# Shaping a minibinder against a bacterial 8-oxo-dGTP diphosphatase

The binder covers a mostly helical patch of a bacterial 8-oxo-dGTP diphosphatase, where leucine, methionine, proline and phenylalanine side chains form a greasy floor with acidic residues around the rim. Every structure and outcome here is a computed prediction, and none rests on a binding measurement.

Target sequence: MARAYARRVPYAPVLTTLAYVVRDGQVLMCHRIARDTDEQYGKWNGLGGKLEQSEDAAAGIIRELAEEAGIVPTAMTLRGTLNWPGFSGPDGHVFGLVFLVTAFEGEPPQRNVEGELRWVPLEDLMDLDMWEGDRHFLPLLFDDDPRPFHAVIPYAAGRPTGVTVTRL

Starting binder, 83 residues: MFETLAAKLEKLDSPQAKKLLRLLREFLKDGDGSEEEAAALIRYASEMANSDDDPAARKVGRKAFFILAAYRQRRRRKKEESQ

Folding the sequences together gives this model.
């Protein structure tokens, strides 16, 4: 008869926050050009980063927006969650909480430590050089469906290998 | 912006691309269509972006989605500013 299963290693992704800040039909995007040795050099990203041990997701994204863009959000919605197995290599997994920010105080600088900050018109967003997996979820932030999205976008060798989306 | 989108849609063999192109042309025929028509176009673009079998059609669907979303947001802003 079968014994108890061997101990499993829990799924332990790096927890991150990600925000897209919108103003006048434009999205604040970071063009990663600070260091030409960056694997992401030339890519356009939303704002965010890793959660710290003492933060909930809201505290984390509020801190990242202050640090990266000099703004304080005053209207913000959790639009969904993303699980990126393999994003950072075969054992490098990332899980992110994704926010849409529609009102804020402050004015973003033109540069931060990662590169340039630019207001990109929504109609031009898909013309940017971004992670291909981001092209799958970005429309979900901006559609008329009020339900949060929940997606898994696995990566291998820097490319998405699938997309699964659930709305609740 | 819509002329460039229509040209991209014409190049695709996808039935969803052909349907979106037809709906876009109807939307533009007498000037701007209704808010409901704009929302329907966005839903069709989203469907094309997510489920078309052709990767090129999915890419155009994502572009169409953002063009239409941007247009609708600007239209709503102009309406509110005129009050």
């Amino acid at each position: 008869m079968a014994r108890a299963y061997a101990r499993r290693v829990p799924y332990a992704p790096v927890l991150t926050t990600l925000a897209y800040v919108v103003r006048d039909g434009q999205v604040l995007m970071c063009h990663r050009i600070a260091r030409d040795t960056d694997e992401q050099y030339g890519k356009w990203n939303g704002l965010g980063g890793k959660l710290e041990q003492s933060e909930d997701a809201a505290a984390g994204i509020i801190r990242e927006l202050a640090e990266e863009a000099g703004i304080v959000p005053t209207a913000m919605t959790l639009r969904g969650t993303l699980n990126w197995p393999g994003f950072s290599g075969p054992d490098g997994h990332v899980f992110g909480l994704v926010f849409l920010v529609t009102a804020f105080e402050g004015e973003p600088p033109q540069r931060n430590v990662e590169g340039e900050l630019r207001w990109v018109p929504l109609e031009d967003l898909m013309d940017l050089d971004m992670w291909e997996g981001d092209r799958h979820f970005l429309p979900l932030l901006f559609d008329d469906d009020p339900r949060p999205f929940h997606a898994v976008i696995p990566y291998a060798a820097g490319r998405p290998t699938g997309v699964t989306v659930t709305r609740l | 912006m819509f002329e460039t989108l229509a040209a991209k849609l014409e190049k695709l063999d996808s039935p969803q691309a052909k349907k979106l192109l037809r709906l876009l042309r109807e939307f533009l025929k007498d000037g701007d269509g209704s808010e409901e028509e704009a929302a329907a176009l966005i839903r069709y673009a989203s469907e094309m972006a997510n489920s078309d079998d052709d990767p090129a059609a999915r890419k155009v669907g994502r572009k169409a989605f953002f063009i239409l979303a941007a247009y609708r947001q600007r239209r709503r802003r102009k309406k509110e500013e005129s009050q």

At the start, the binder lays its helix 4 across this patch. Its F66 sits among target L122, L125, M126, L138, P139 and F142, with binder F65 alongside. Binder K63, R72 and R74 form salt bridges with target D127, D144 and E123, respectively. Each round modifies the working design, the best so far, and is judged against it.

## Round 1: K63R + A70V

K63R + A70V, both in helix 4, makes predicted binding much weaker. Binder K63 pairs with target D127 and hydrogen-bonds to the backbone of E123, while binder A70 rests against that glutamate. Both replacements are bulkier and may crowd this edge, but the variant has no reliable placement to inspect.

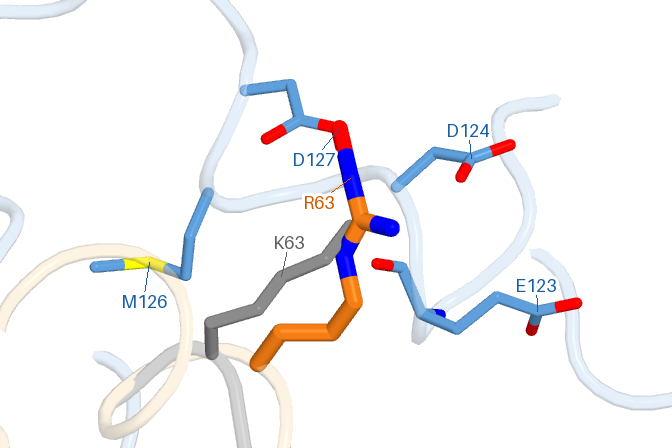
K63R beside target E123, D124, M126 and D127, with the old side chain gray, the new one orange and target residues blue. Dashes in these pictures mark polar contacts in a single prediction; the text follows the consensus of the predictions, so the two can differ.

## Round 2: F66P + R74W

Predicted binding is far weaker with F66P + R74W, and the complex becomes uncertain. Proline removes the ring from the target's hydrophobic floor and probably distorts helix 4, while tryptophan cannot replace the salt bridge to target E123. Either could be responsible.

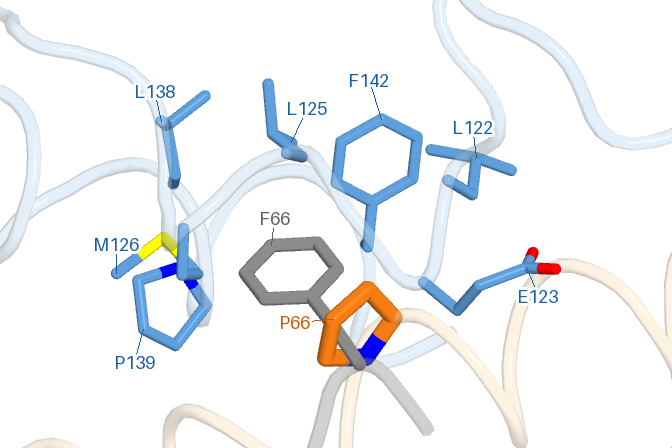
F66P among target L122, E123, L125, M126, L138, P139 and F142.

## Round 3: Q73T

Q73T leaves predicted binding about the same. The helix 4 glutamine only grazes target V22, G25 and L122, and threonine still brushes the last two. Little seems to depend on this peripheral position, and Q73 stays.

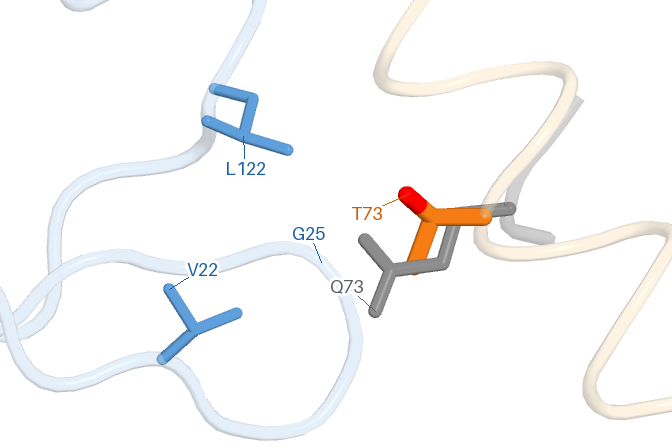
Q73T near target V22, G25 and L122.

## Round 4: K63S + F66A

With K63S + F66A, predicted binding is much weaker. Serine has no charge to offer target D127, and alanine leaves the space of the phenyl ring empty. No convincing complex emerges, and the two losses cannot be separated.

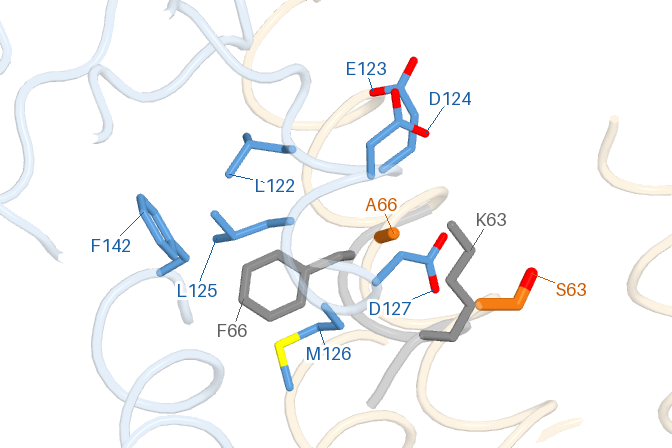
K63S + F66A with target L122, E123, D124, L125, M126, D127 and F142.

## Round 5: K63E + F66Y

K63E + F66Y also gives far weaker predicted binding. Glutamate would face target D127 with a like charge, and tyrosine would bring a hydroxyl into nonpolar surroundings. Both explanations are inferences, since the binder finds no dependable position.

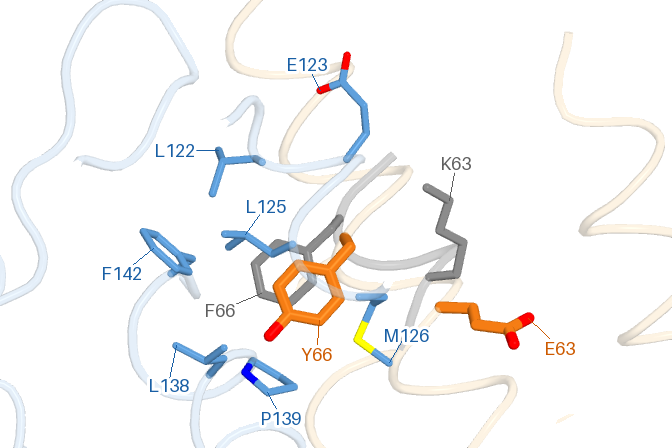
K63E + F66Y with target L122, E123, L125, M126, L138, P139 and F142.

## Round 6: K11Q + Q73A

Predicted binding is essentially unchanged by K11Q + Q73A. Binder position 11, in helix 1, makes no lasting target contact with either residue, and A73 merely skims target G25. The glutamine at 73 again looks dispensable, but neither substitution is kept.

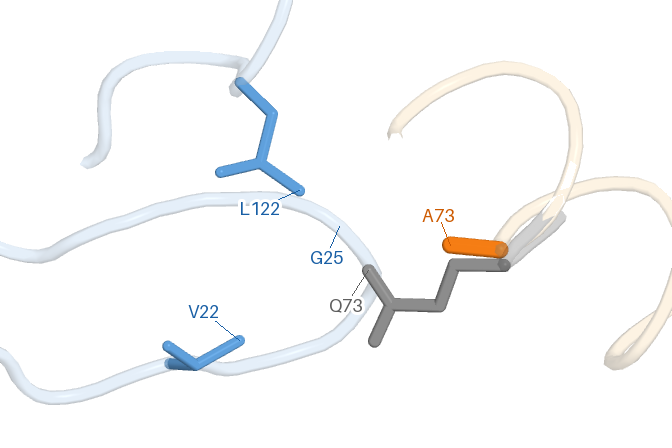
Q73A near target V22, G25 and L122.

## Round 7: F66Q + R74L

F66Q + R74L leaves predicted binding much weaker, with no trustworthy arrangement of the chains. The pair mismatches the chemistry twice: a polar amide replaces the ring on the hydrophobic floor, and a hydrocarbon replaces the partner of target E123.

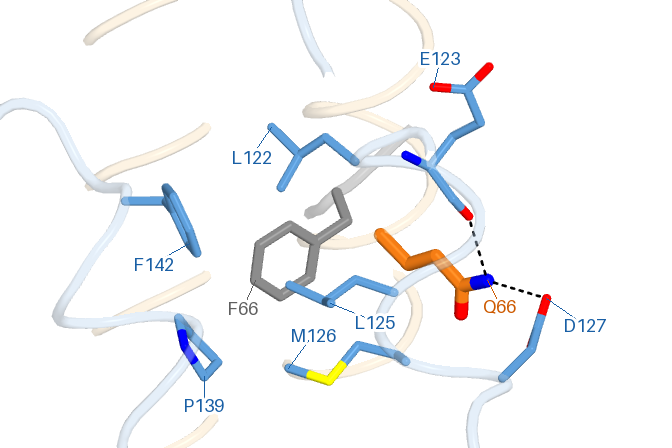
F66Q with target L122, E123, L125, M126, D127, P139 and F142.

## Round 8: A69R

A69R alone makes predicted binding weaker. The helix 4 alanine has no persistent target contact, and although arginine might seem suited to the acidic rim, the variant cannot be placed with confidence. The contacts do not explain the result.

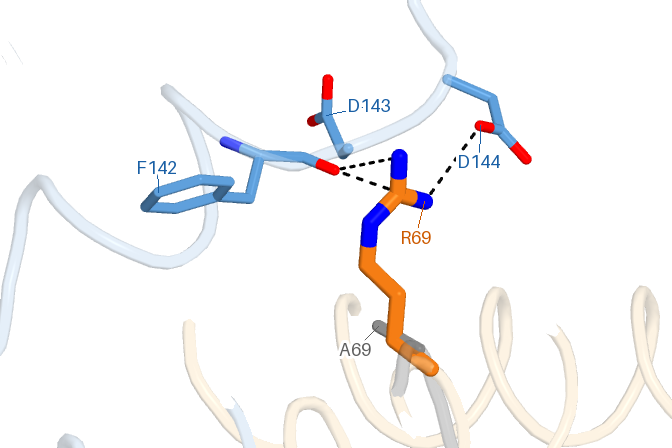
A69R near target F142, D143 and D144.

## Round 9: F65L + F66K

For F65L + F66K, predicted binding is far weaker and the binding mode unresolved. Binder F65 lies against target P139, F142 and D143, and leucine would probably cover less of them. Lysine at 66 would put a charge on the hydrophobic floor, which is usually costly. The starting sequence remains the working design.

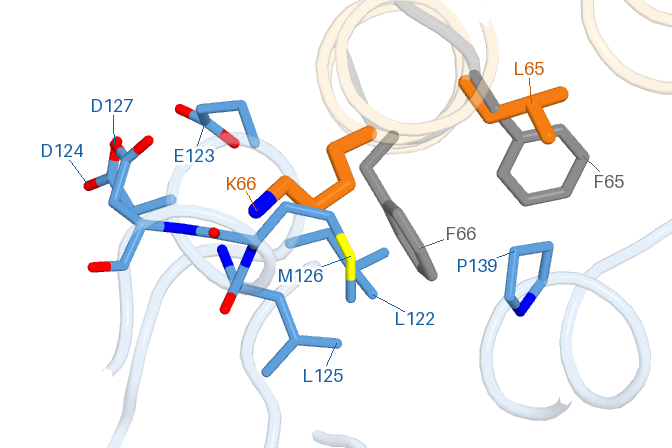
F65L + F66K, laid onto the earlier design's pose, with target residues including L122, L125, M126 and P139.

## Round 10: R62A + A69R

R62A + A69R makes predicted binding stronger and becomes the working design. Binder A62 meets target M126 and R135 as the arginine did, while R69 now lies against target F142 and hydrogen-bonds to its backbone. The whole binder shifts. Its M1 leaves target E123, its K63 reaches M126, and target H136 gains a contact from binder R58 and a backbone hydrogen bond from A49 in helix 3.

Since A69R alone was unfavorable, R62A makes the difference in this background. Removing a long cation beside target R135 plausibly lets the binder settle where R69 is useful, though R62A is never tested alone.

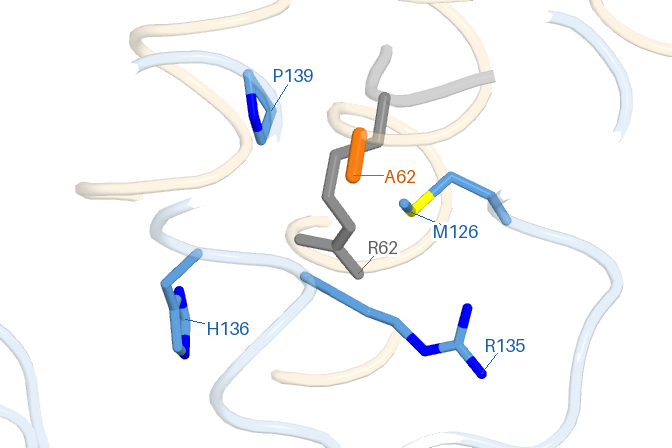
R62A beside target M126, R135, H136 and P139.

## Round 11: A62N + F66Y

Predicted binding becomes much weaker with A62N + F66Y, and no credible complex remains. Asparagine adds polar bulk against target M126 and R135, and tyrosine again brings a hydroxyl to the floor. Both F66Y variants fare badly, which casts suspicion on tyrosine without isolating it.

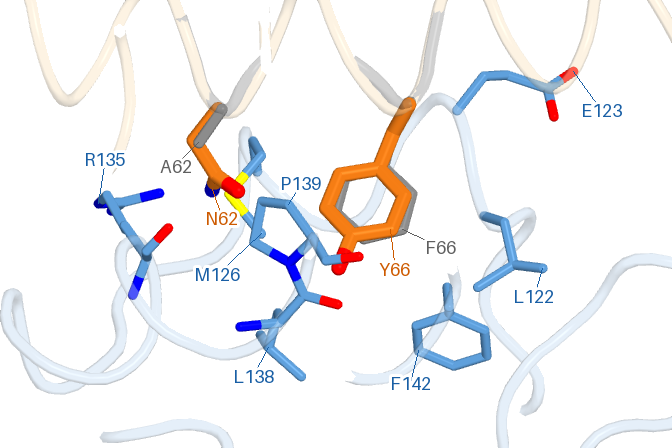
A62N + F66Y, laid onto the earlier design's pose, with target residues including M126, R135, P139 and F142.

## Round 12: K63D

K63D gives weaker predicted binding. Aspartate still touches target M126, but it loses the hydrogen bond to the E123 backbone and turns the salt bridge with D127 into a close approach of like charges. This single substitution shows that the position matters. Charge alone may not suffice, given that the pair containing K63R also fared poorly.

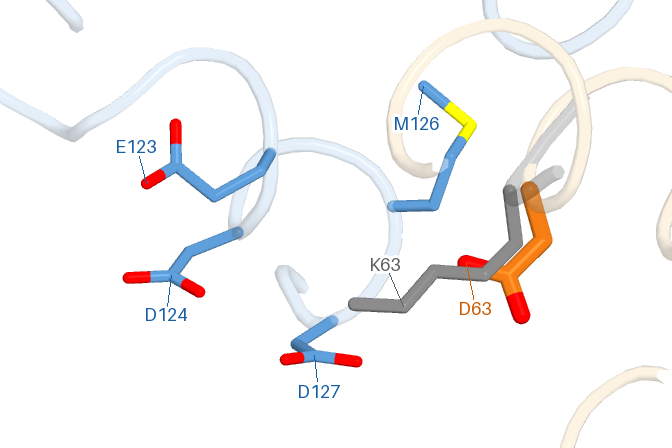
K63D beside target E123, D124, M126 and D127.

## Round 13: S46K + R58S

With S46K + R58S, predicted binding is stronger, and both are carried forward. In helix 3, serine hardly reached target P139 and L140. Lysine lays its chain along them and forms a salt bridge with D143, despite the nearby positive charge of target R167.

In helix 4, position 58 trades its contact with target H136 for a close fit and hydrogen bond to R135. Binder D52, in a loop, also comes against target G162. Either substitution could supply the gain.

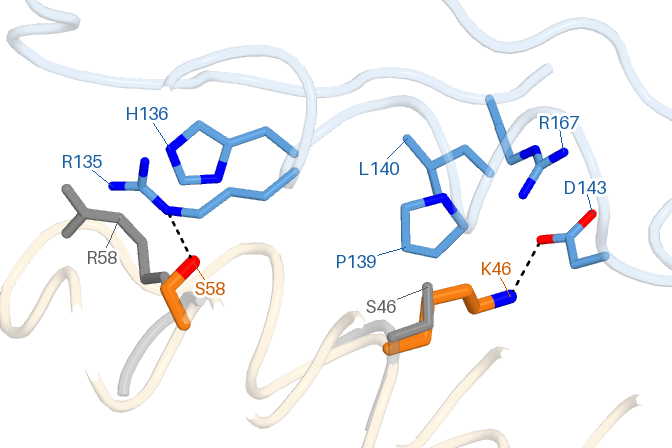
S46K + R58S with target R135, H136, P139, L140, D143 and R167.

## Round 14: N50L

N50L makes predicted binding stronger again and joins the working design. The helix 3 asparagine has only glancing contacts with target H136, L140, V163 and V165, whereas leucine sits firmly against H136. Covering the histidine ring with a nonpolar side chain is the likely benefit.

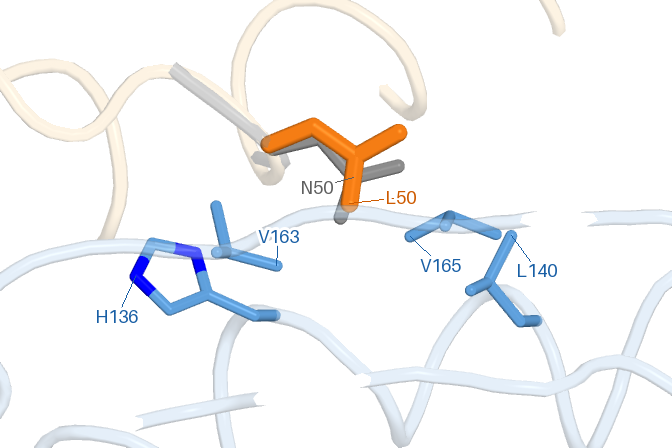
N50L near target H136, L140, V163 and V165.

## Round 15: A49V + E80L

A49V + E80L yields weaker predicted binding. Binder V49 keeps the backbone hydrogen bond to target H136 and adds packing against H136 and P139. However, binder K46 loses its hold on P139 and L140, and L50 leaves H136, as though valine wedges helix 3 away. Position 80, late in helix 4, stays clear of the target, although an indirect effect is possible.

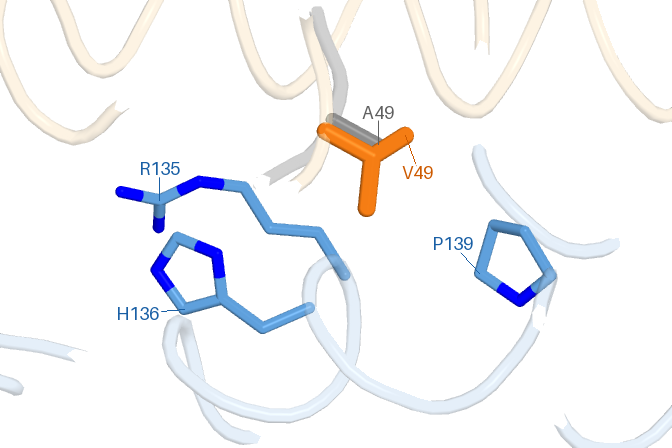
A49V beside target R135, H136 and P139.

## Round 16: K46M + A62S

Predicted binding is weaker for K46M + A62S. Methionine keeps the contacts with target P139, L140 and D143 and removes the like charge near R167, but gives up the salt bridge. Binder S62 adds a hydrogen bond to the backbone of target R135, and L50 reaches target L140. These gains apparently fail to offset the lost ion pair or the cost of burying a hydroxyl.

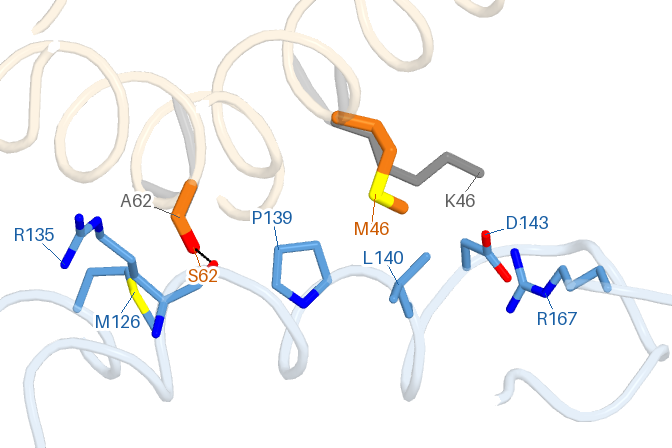
K46M + A62S with target M126, R135, P139, L140, D143 and R167.

## Round 17: K46M + P55T

K46M + P55T makes predicted binding much weaker. Neither new residue holds a target contact, whereas binder K46 paired with target D143 and P55 lightly touched R135. Methionine stayed engaged in round 16, so losing the proline, which may shape the start of helix 4, is a plausible but unproven cause.

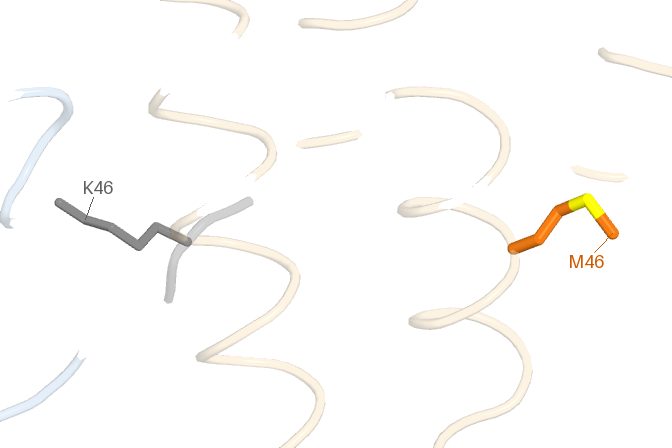
K46M, with the old binder laid onto the new pose and no target residue close enough to draw.

## Round 18: A62I + R69K

With A62I + R69K, predicted binding is weaker. Isoleucine adds target P139 to its contacts with M126 and R135. Lysine keeps the hydrogen bond to the target F142 backbone and pairs with D144, but no longer lies against F142.

Elsewhere, binder L50 gains target P139 and L140, and P55 gains R135. Meanwhile the A49 hydrogen bond to target H136 disappears, as do the contacts of binder K46 with L140 and D52 with G162. Extra bulk at 62 may reseat the binder, though R69K could contribute.

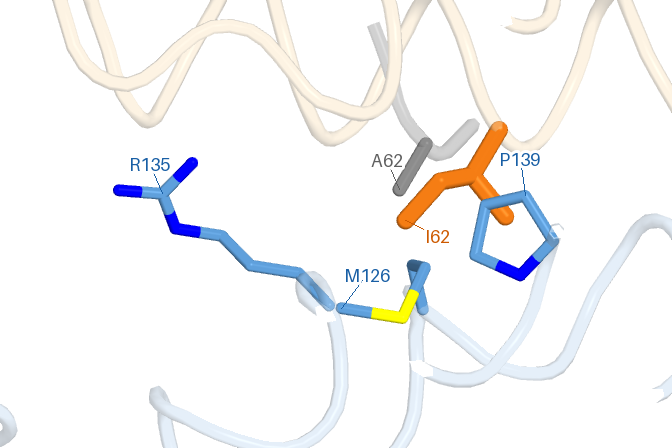
A62I beside target M126, R135 and P139.

## The final design

The best design is that of round 14, carrying S46K + N50L + R58S + R62A + A69R. Its predicted binding is far stronger than the starting binder's, and its interface is modelled with confidence.

Final binder: MFETLAAKLEKLDSPQAKKLLRLLREFLKDGDGSEEEAAALIRYAKEMALSDDDPAASKVGAKAFFILRAYRQRRRRKKEESQ

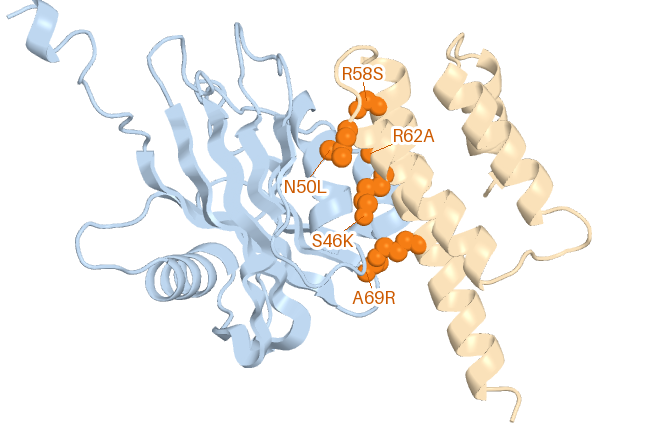
The final complex, with the target pale blue, the binder pale orange and side chains that differ from the start as orange spheres.

## What this target wants from a binder

The predictions favor phenylalanine at binder position 66, on the floor formed by target L122, L125, M126, L138, P139 and F142, with F65 beside it. Every variant replacing F66 has much weaker predicted binding, although each carries a second substitution.

Around the rim, they favor positive side chains: binder K63 for target D127, K46 for D143, R72 for D144 and R74 for E123. The case for K63 is the most direct, and aspartate there should be avoided. Binder R69 suits the backbone of target F142, but helps only in the company of R62A.

Near target M126, R135 and H136, the favored binder residues are small: A62, S58 and A49. Binder L50 adds nonpolar cover for H136, while position 73 tolerates change. Keeping A70 and P55 is prudent, as is avoiding branched bulk at 49 and 62, where variants gain local contacts but lose others along helix 3.